The target is primosomal replication protein N from Motilimonas.

Target sequence: MTENCLLLTGELINAPKLSKSPAGVVHCKFKLKHESRQTEAKYTRQCFCIMPVVVTGDIASQITEQIDKGSNIKVSGFLTSHKTQSGHGELVLHAQYIEKLF

Starting nanobody, numbered sequentially rather than by an antibody scheme: QVQLVESGGGLVQAGGSLRLSCAVSGRTISPAAMGWFRQAPGKEREFVATIRWGGSSTLYADSVKGRFTISRDTAKNMVFLQMNSLKIEDTALYYCAVEVGFRASLTRSPEDYDYWGQGTQVTVSS

Predicted complex (target, then binder):
Amino acid sequence: MTENCLLLTGELINAPKLSKSPAGVVHCKFKLKHESRQTEAKYTRQCFCIMPVVVTGDIASQITEQIDKGSNIKVSGFLTSHKTQSGHGELVLHAQYIEKLF
Amino acid sequence: QVQLVESGGGLVQAGGSLRLSCAVSGRTISPAAMGWFRQAPGKEREFVATIRWGGSSTLYADSVKGRFTISRDTAKNMVFLQMNSLKIEDTALYYCAVEVGFRASLTRSPEDYDYWGQGTQVTVSS
Repeated sequence: MTENCLLLTGELINAPKLSKSPAGVVHCKFKLKHESRQTEAKYTRQCFCIMPVVVTGDIASQITEQIDKGSNIKVSGFLTSHKTQSGHGELVLHAQYIEKLF
Repeated sequence: QVQLVESGGGLVQAGGSLRLSCAVSGRTISPAAMGWFRQAPGKEREFVATIRWGGSSTLYADSVKGRFTISRDTAKNMVFLQMNSLKIEDTALYYCAVEVGFRASLTRSPEDYDYWGQGTQVTVSS
């Protein structure tokens, strides 16, 4: 058993973009901006990150109709690296759960 | 606030059919999926069927596959369960449930459903 789970809330900084793989699998991609204050060793740490998110399969179409740039969402899923044009990995959150927040 | 109201339960002879309905009302939401669960006296709540709201994907418990059909009407915010070839062991309180978050796979787990109805009783006699 191996754990790989990230839970993150944030705001979409771009409109979700649908695409299809050559095998016909639907994908939806967007970037999620997270800002928060966290406690780290009794100090307040201001946290900021922009996480690439991919949604794969049947739910990708539903998500594009429900969220847009500026939507706040909660996402959980697994992280994996995707090879960039430079050949280096970029971490991407593969969404398994998405919930729209106000 | 979301309310779910089941209807269509009743007493039926083994081999018979019933159609359950569930209406979603209250605060406007777009469900991600809707499902049916059942609970017989002295037993834990058991998954029956679920359907993805924005598509046609379905999932059935093995015990009802081929006999039960789940369907939905997105315009009316309703989900249905057509139950054919009913057996005595299908006797239970049937619950409708809503999943509001979008999951990659349909789920059998009651813990993943956010809102529940009061249930409608189905009683199958010999």

All structures and changes in binding described here are computational predictions, not measurements.

## Variant 1: Gly54 to Ile

For the Gly54 to Ile variant, in the binder's CDR2, predicted affinity stays level with that of the starting design. Glycine only grazes target Gln62, whereas isoleucine packs against it and adds a backbone hydrogen bond. Elsewhere, target Ile59 gains contact with binder Phe102 and loses it with binder Arg52. These changes may offset one another, and the starting design is retained.

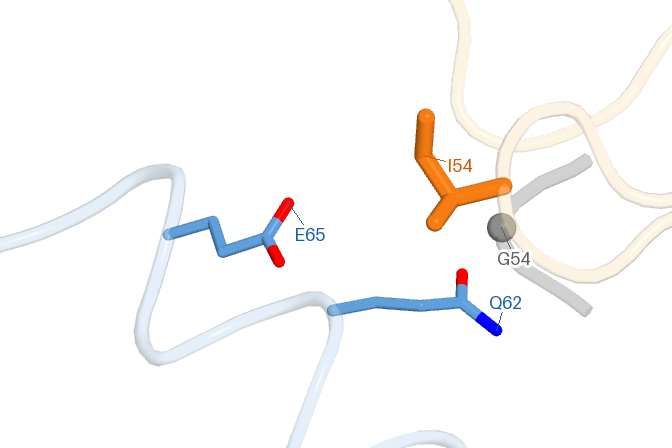
Gly54 to Ile, with the old residue in gray, the new one in orange, and target Gln62 and Glu65 in blue. Dashes in these pictures mark polar contacts in a single prediction; the discussion ignores those that don't recur across predictions.

## Variant 2: Ala32 to Arg

Judged against the starting design, the Ala32 to Arg variant's predicted hold on the target is looser. This CDR1 alanine makes only marginal contact with target Gln62, and with arginine the binder cannot be placed reliably. A long, charged side chain may be hard to accommodate beside the target helix. Alanine stays.

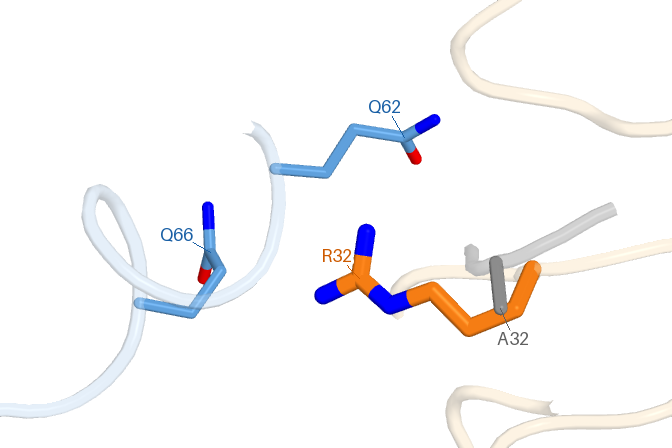
Ala32 to Arg, shown with target Gln62 and Gln66.

## Variant 3: Arg52 to Tyr

Arg52 to Tyr, in CDR2, leaves predicted binding about the same. Arginine lies against target Asp58 and Ile59, while tyrosine meets target Gln62 in a shifted pose. Binder Ser30 gains packing and a backbone hydrogen bond with target Lys100, and binder Ala32 gains a backbone hydrogen bond to target Gln66. These appear to compensate for the arginine contacts and a lost hydrogen bond between binder Ser57 and target Asp58. The substitution is not kept.

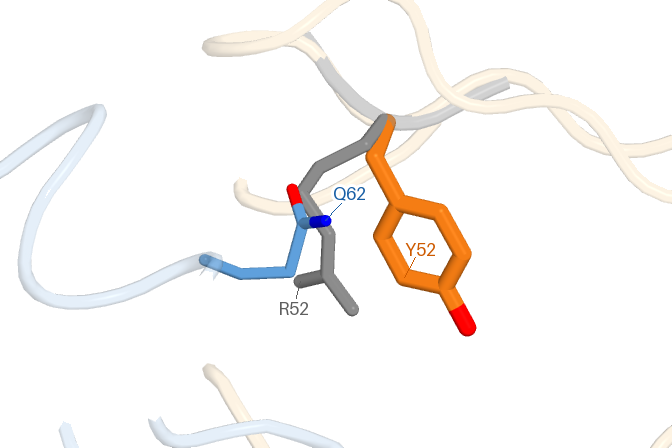
Arg52 to Tyr beside target Gln62, with the old binder superimposed on the new pose.

## Variant 4: Phe102 to Asp

With binder Phe102 to Asp, in CDR3, predicted affinity falls sharply relative to the starting design. The phenylalanine packs against target Gln62, Ile63, Gln66 and Ile98, bridging helix and strand, and its backbone hydrogen bonds to that of Ile98. The variant has no dependable pose. A small, charged group probably cannot replace an aromatic ring on this partly hydrophobic surface, and phenylalanine is retained.

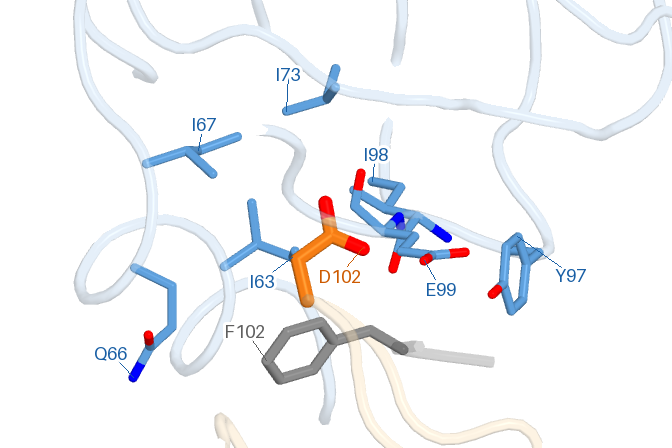
Binder Phe102 to Asp, overlaid on the earlier pose, among target residues including Ile63, Gln66, Ile67 and Ile98.

## Variant 5: Gly101 to Asn

Judged against the starting design, the Gly101 to Asn variant's predicted hold is much firmer. This CDR3 glycine only skims target Tyr97, Ile98 and Glu99. Asparagine hydrogen bonds to Tyr97 and packs against both Tyr97 and Glu99, suggesting that a neutral amide suits this polar face of the strand. Binder Pro31 also gains a backbone hydrogen bond to target Gln62, and binder Phe102 reaches target Ile59. The variant becomes the best design so far.

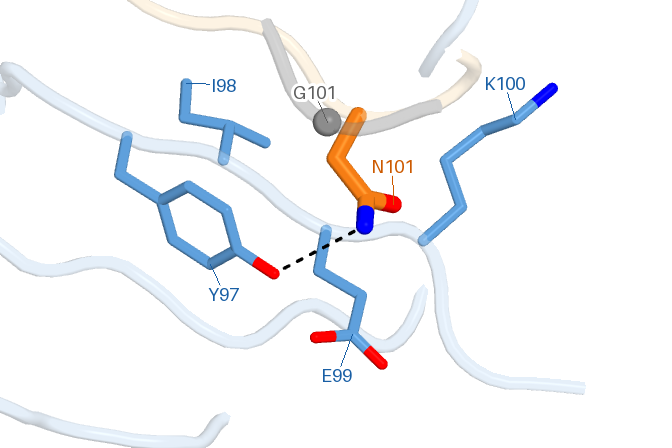
Gly101 to Asn, shown with target Tyr97, Ile98, Glu99 and Lys100.

## Variant 6: Gly55 to Glu

Gly55 to Glu, in CDR2, makes no appreciable difference to predicted binding. Glycine has no consistent target contact, whereas glutamate rests against target Asp58 and hydrogen bonds to target Ser61. However, the salt bridge from binder Arg52 to Asp58 disappears, as does the backbone hydrogen bond from binder Pro31 to target Gln62. The gains and losses seem to balance, and glycine stays.

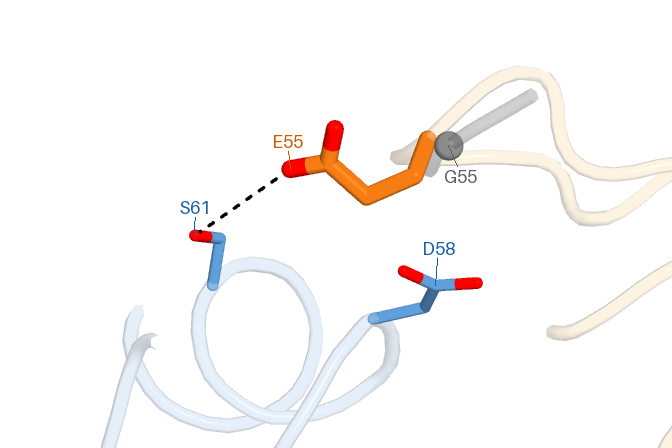
Gly55 to Glu, shown with target Asp58 and Ser61.

## Variant 7: Arg103 to Lys

For the Arg103 to Lys variant, predicted affinity falls far below that of the best design so far. This CDR3 arginine packs against target Tyr97, and the lysine variant yields no trustworthy arrangement of the complex. Since both residues are positive, charge alone seems insufficient. Arginine's flat guanidinium group may suit the aromatic ring better than lysine's amine does. Arg103 is retained.

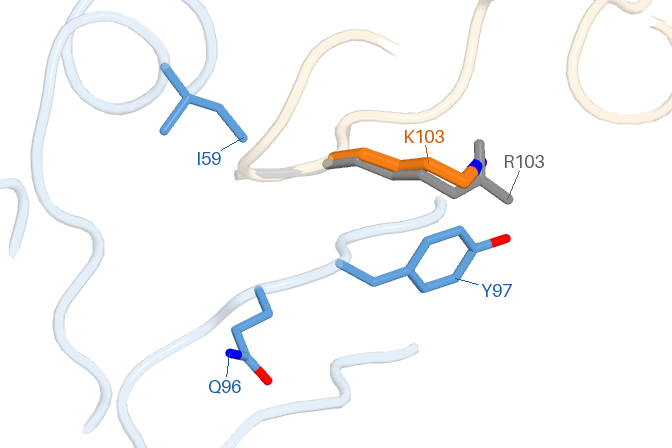
Arg103 to Lys, shown with target Ile59, Gln96 and Tyr97.

## Variant 8: Arg52 to Lys

Compared with the best design so far, the Arg52 to Lys variant's modelled hold is much looser. In that design, the CDR2 arginine packs against target Asp58 and Ile59 and forms a salt bridge with Asp58. With lysine, the binder's placement is uncertain. Tyrosine is tolerated here in the starting design, so a broad, planar group may matter more than positive charge. Arginine stays.

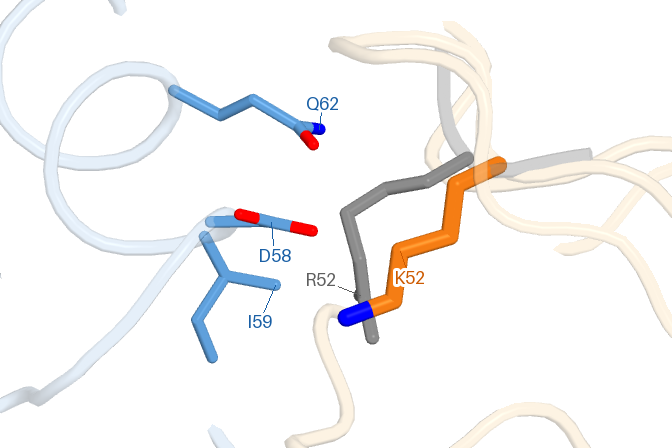
Arg52 to Lys, shown with target Asp58, Ile59 and Gln62.

## Variant 9: Ser57 to Ala

Ser57 to Ala, in CDR2, leaves computed binding essentially unchanged. Serine hydrogen bonds to target Asp58, while alanine, lacking the hydroxyl, only brushes it. The bond apparently contributes little, perhaps because water can satisfy the same polar groups. The substitution is not carried forward.

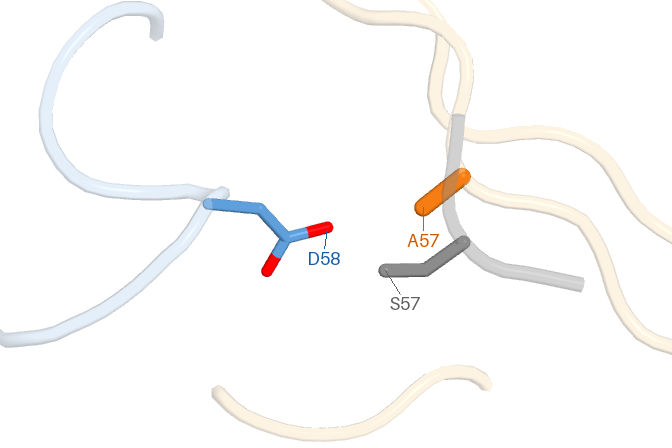
Ser57 to Ala, shown with target Asp58.

## Variant 10: Gly54 to Tyr

For the Gly54 to Tyr variant, predicted affinity falls relative to the best design so far. The CDR2 glycine lightly contacts target Ser61 and Gln62, whereas tyrosine packs against target Gln62 and Gln66. Binder Ser30 adds a backbone hydrogen bond to Gln66, and binder Phe102 reaches target Ile67. These added contacts do not explain the decline, and tyrosine is not adopted.

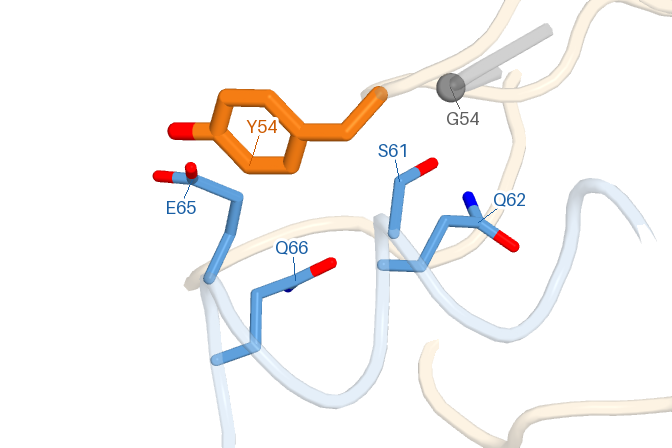
Gly54 to Tyr, shown with target Ser61, Gln62, Glu65 and Gln66.

## Variant 11: Gly54 to Ile with Asn101

Judged against the best design so far, the Gly54 to Ile variant's predicted hold is firmer. Isoleucine turns glycine's faint contacts with target Ser61 and Gln62 into packing, although binder Pro31 loses its backbone hydrogen bond to Gln62. A branched aliphatic side chain may fit this helix surface better than tyrosine's ring. The same substitution is neutral in the starting design, so its benefit appears to depend on binder Asn101. Both are carried forward.

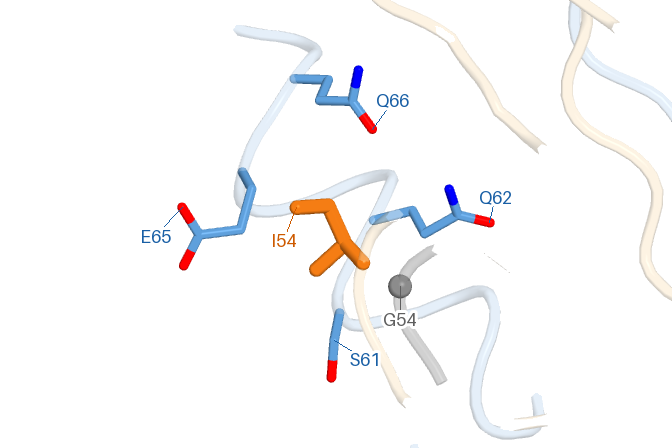
Gly54 to Ile, shown with target Ser61, Gln62, Glu65 and Gln66.

## Variant 12: Asp114 to Thr

Asp114 to Thr, in CDR3, makes predicted binding stronger. Neither residue is in sustained contact with the target, so direct contacts do not account for the gain. A backbone hydrogen bond appears between binder Ser56 and target Asp58, and the effect may be indirect, through loop conformation or the removal of a negative charge. Thr114 joins Ile54 and Asn101 in the best design so far.

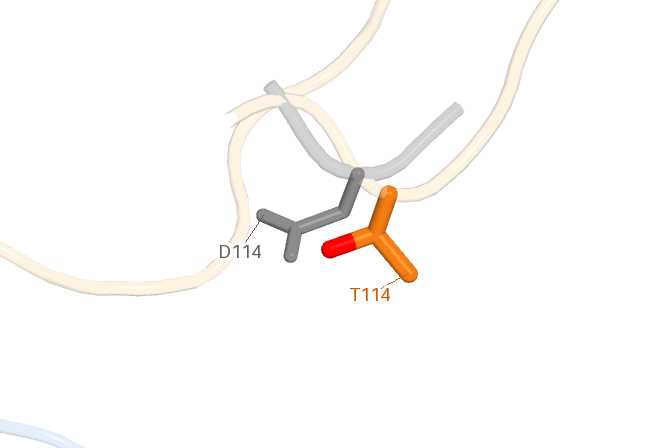
Asp114 to Thr, with no target residue near enough to be drawn.

## Variant 13: Ala32 to Tyr

With Ala32 to Tyr, in CDR1, predicted affinity falls below that of the best design so far. Alanine now makes a backbone hydrogen bond to target Gln62, while tyrosine instead packs against target Ile59, Gln62, Ile63 and Gln66. Neighboring contacts rearrange: binder Ile29 meets Gln66, binder Ser30 and Pro31 gain backbone hydrogen bonds to Gln62, and Pro31 loses its bond to Gln66. Binder Arg52 also loses its packing and salt bridge with target Asp58. Together with the Ala32 to Arg result, this suggests that bulk here disturbs the surrounding interface. Alanine stays.

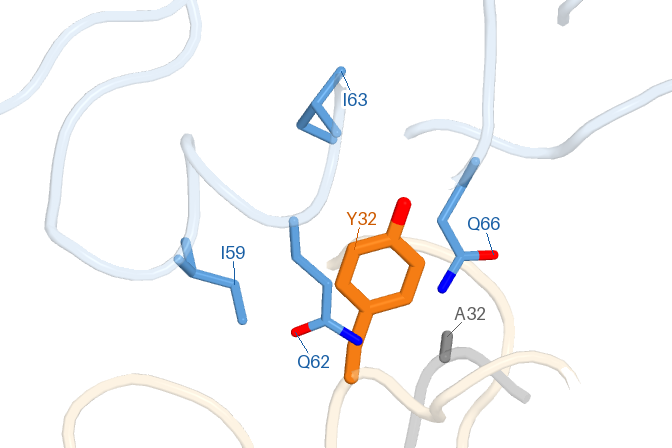
Ala32 to Tyr, shown with target Ile59, Gln62, Ile63 and Gln66.

## Variant 14: Gly55 to Ser

Against the best design so far, the Gly55 to Ser variant's computed hold is looser. The CDR2 glycine scarcely reaches target Asp58, whereas serine packs against it and forms a hydrogen bond. Binder Arg52, however, loses its hydrogen bond and packing with target Gln62, and the backbone hydrogen bond of binder Pro31 moves from target Gln66 to Gln62. As with glutamate, a side chain here seems to gain contacts at the expense of others. Glycine is retained.

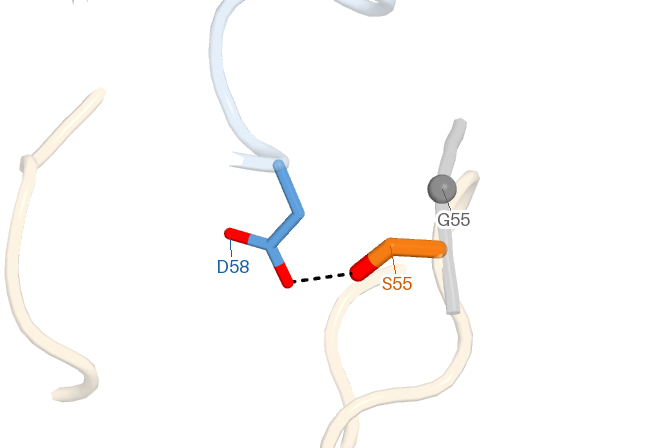
Gly55 to Ser, shown with target Asp58.

## Variant 15: Asn101 to Asp

Asn101 to Asp, in CDR3, makes predicted binding much weaker. Aspartate preserves the hydrogen bond to target Tyr97 and the packing against Tyr97 and target Glu99, but places a negative charge close to that glutamate. Because asparagine and aspartate have nearly the same shape, repulsion is the likely cause. Asparagine stays.

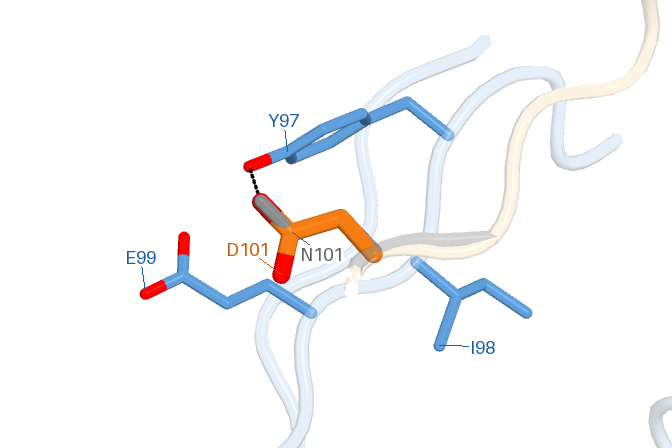
Asn101 to Asp, shown with target Tyr97, Ile98 and Glu99.

## Variant 16: Trp53 to Gly

For the Trp53 to Gly variant, predicted affinity drops steeply relative to the best design so far. Either residue at this CDR2 position makes only glancing contact with target Gln62. The losses lie elsewhere, in hydrogen bonds from binder Pro31, Arg52 and Ser56 to target Gln66, Gln62 and Asp58, respectively. Tryptophan may brace the binding loops in a way that flexible glycine cannot, and it is retained.

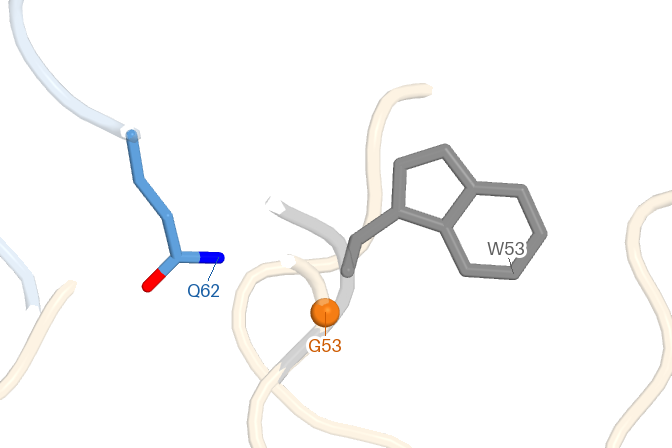
Trp53 to Gly, shown with target Gln62.

## Final design

The best design overall is variant 12, which combines Gly54 to Ile, Gly101 to Asn and Asp114 to Thr. It is predicted to bind far more strongly than the starting design, and its interface is modelled with confidence.

Final sequence: QVQLVESGGGLVQAGGSLRLSCAVSGRTISPAAMGWFRQAPGKEREFVATIRWIGSSTLYADSVKGRFTISRDTAKNMVFLQMNSLKIEDTALYYCAVEVNFRASLTRSPEDYTYWGQGTQVTVSS

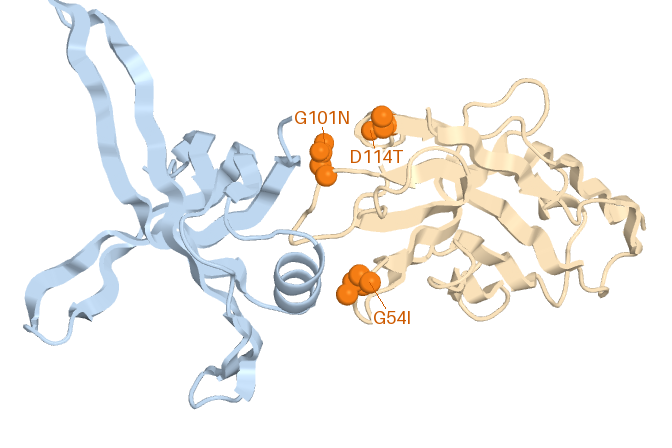
The final complex, with the target in pale blue, the binder in pale orange and the substituted side chains as orange spheres.

## What the predictions favor

The predictions favor a binder that engages both the target's helical stretch from Asp58 to Gln66 and its strand from Gln96 to Lys100. In CDR3, they favor a neutral amide at position 101 beside target Tyr97 and Glu99, an aromatic ring at 102 among the target's isoleucines, and arginine at 103 against Tyr97. The backbones of binder Phe102 and Ala104 pair with those of target Ile98 and Gln96.

Along the helical stretch, binder residues 30 to 32 supply backbone hydrogen bonds to target Gln62 and Gln66, with small alanine preferred at 32. In CDR2, Arg52 spans target Asp58, Ile59 and Gln62, although tyrosine does about as well in the starting design. Binder Ile54, favored once Asn101 is present, packs against target Gln62 and Glu65. Binder Trp53 and Thr114 are favored despite little or no direct contact, while the hydroxyl of binder Ser57 appears dispensable.

On the binder, the predictions argue against aspartate at 101 or 102, lysine at 52 or 103, bulky residues at 32, glycine at 53, tyrosine at 54 and serine at 55. Extra contacts alone do not ensure better predicted binding, particularly when they displace existing ones.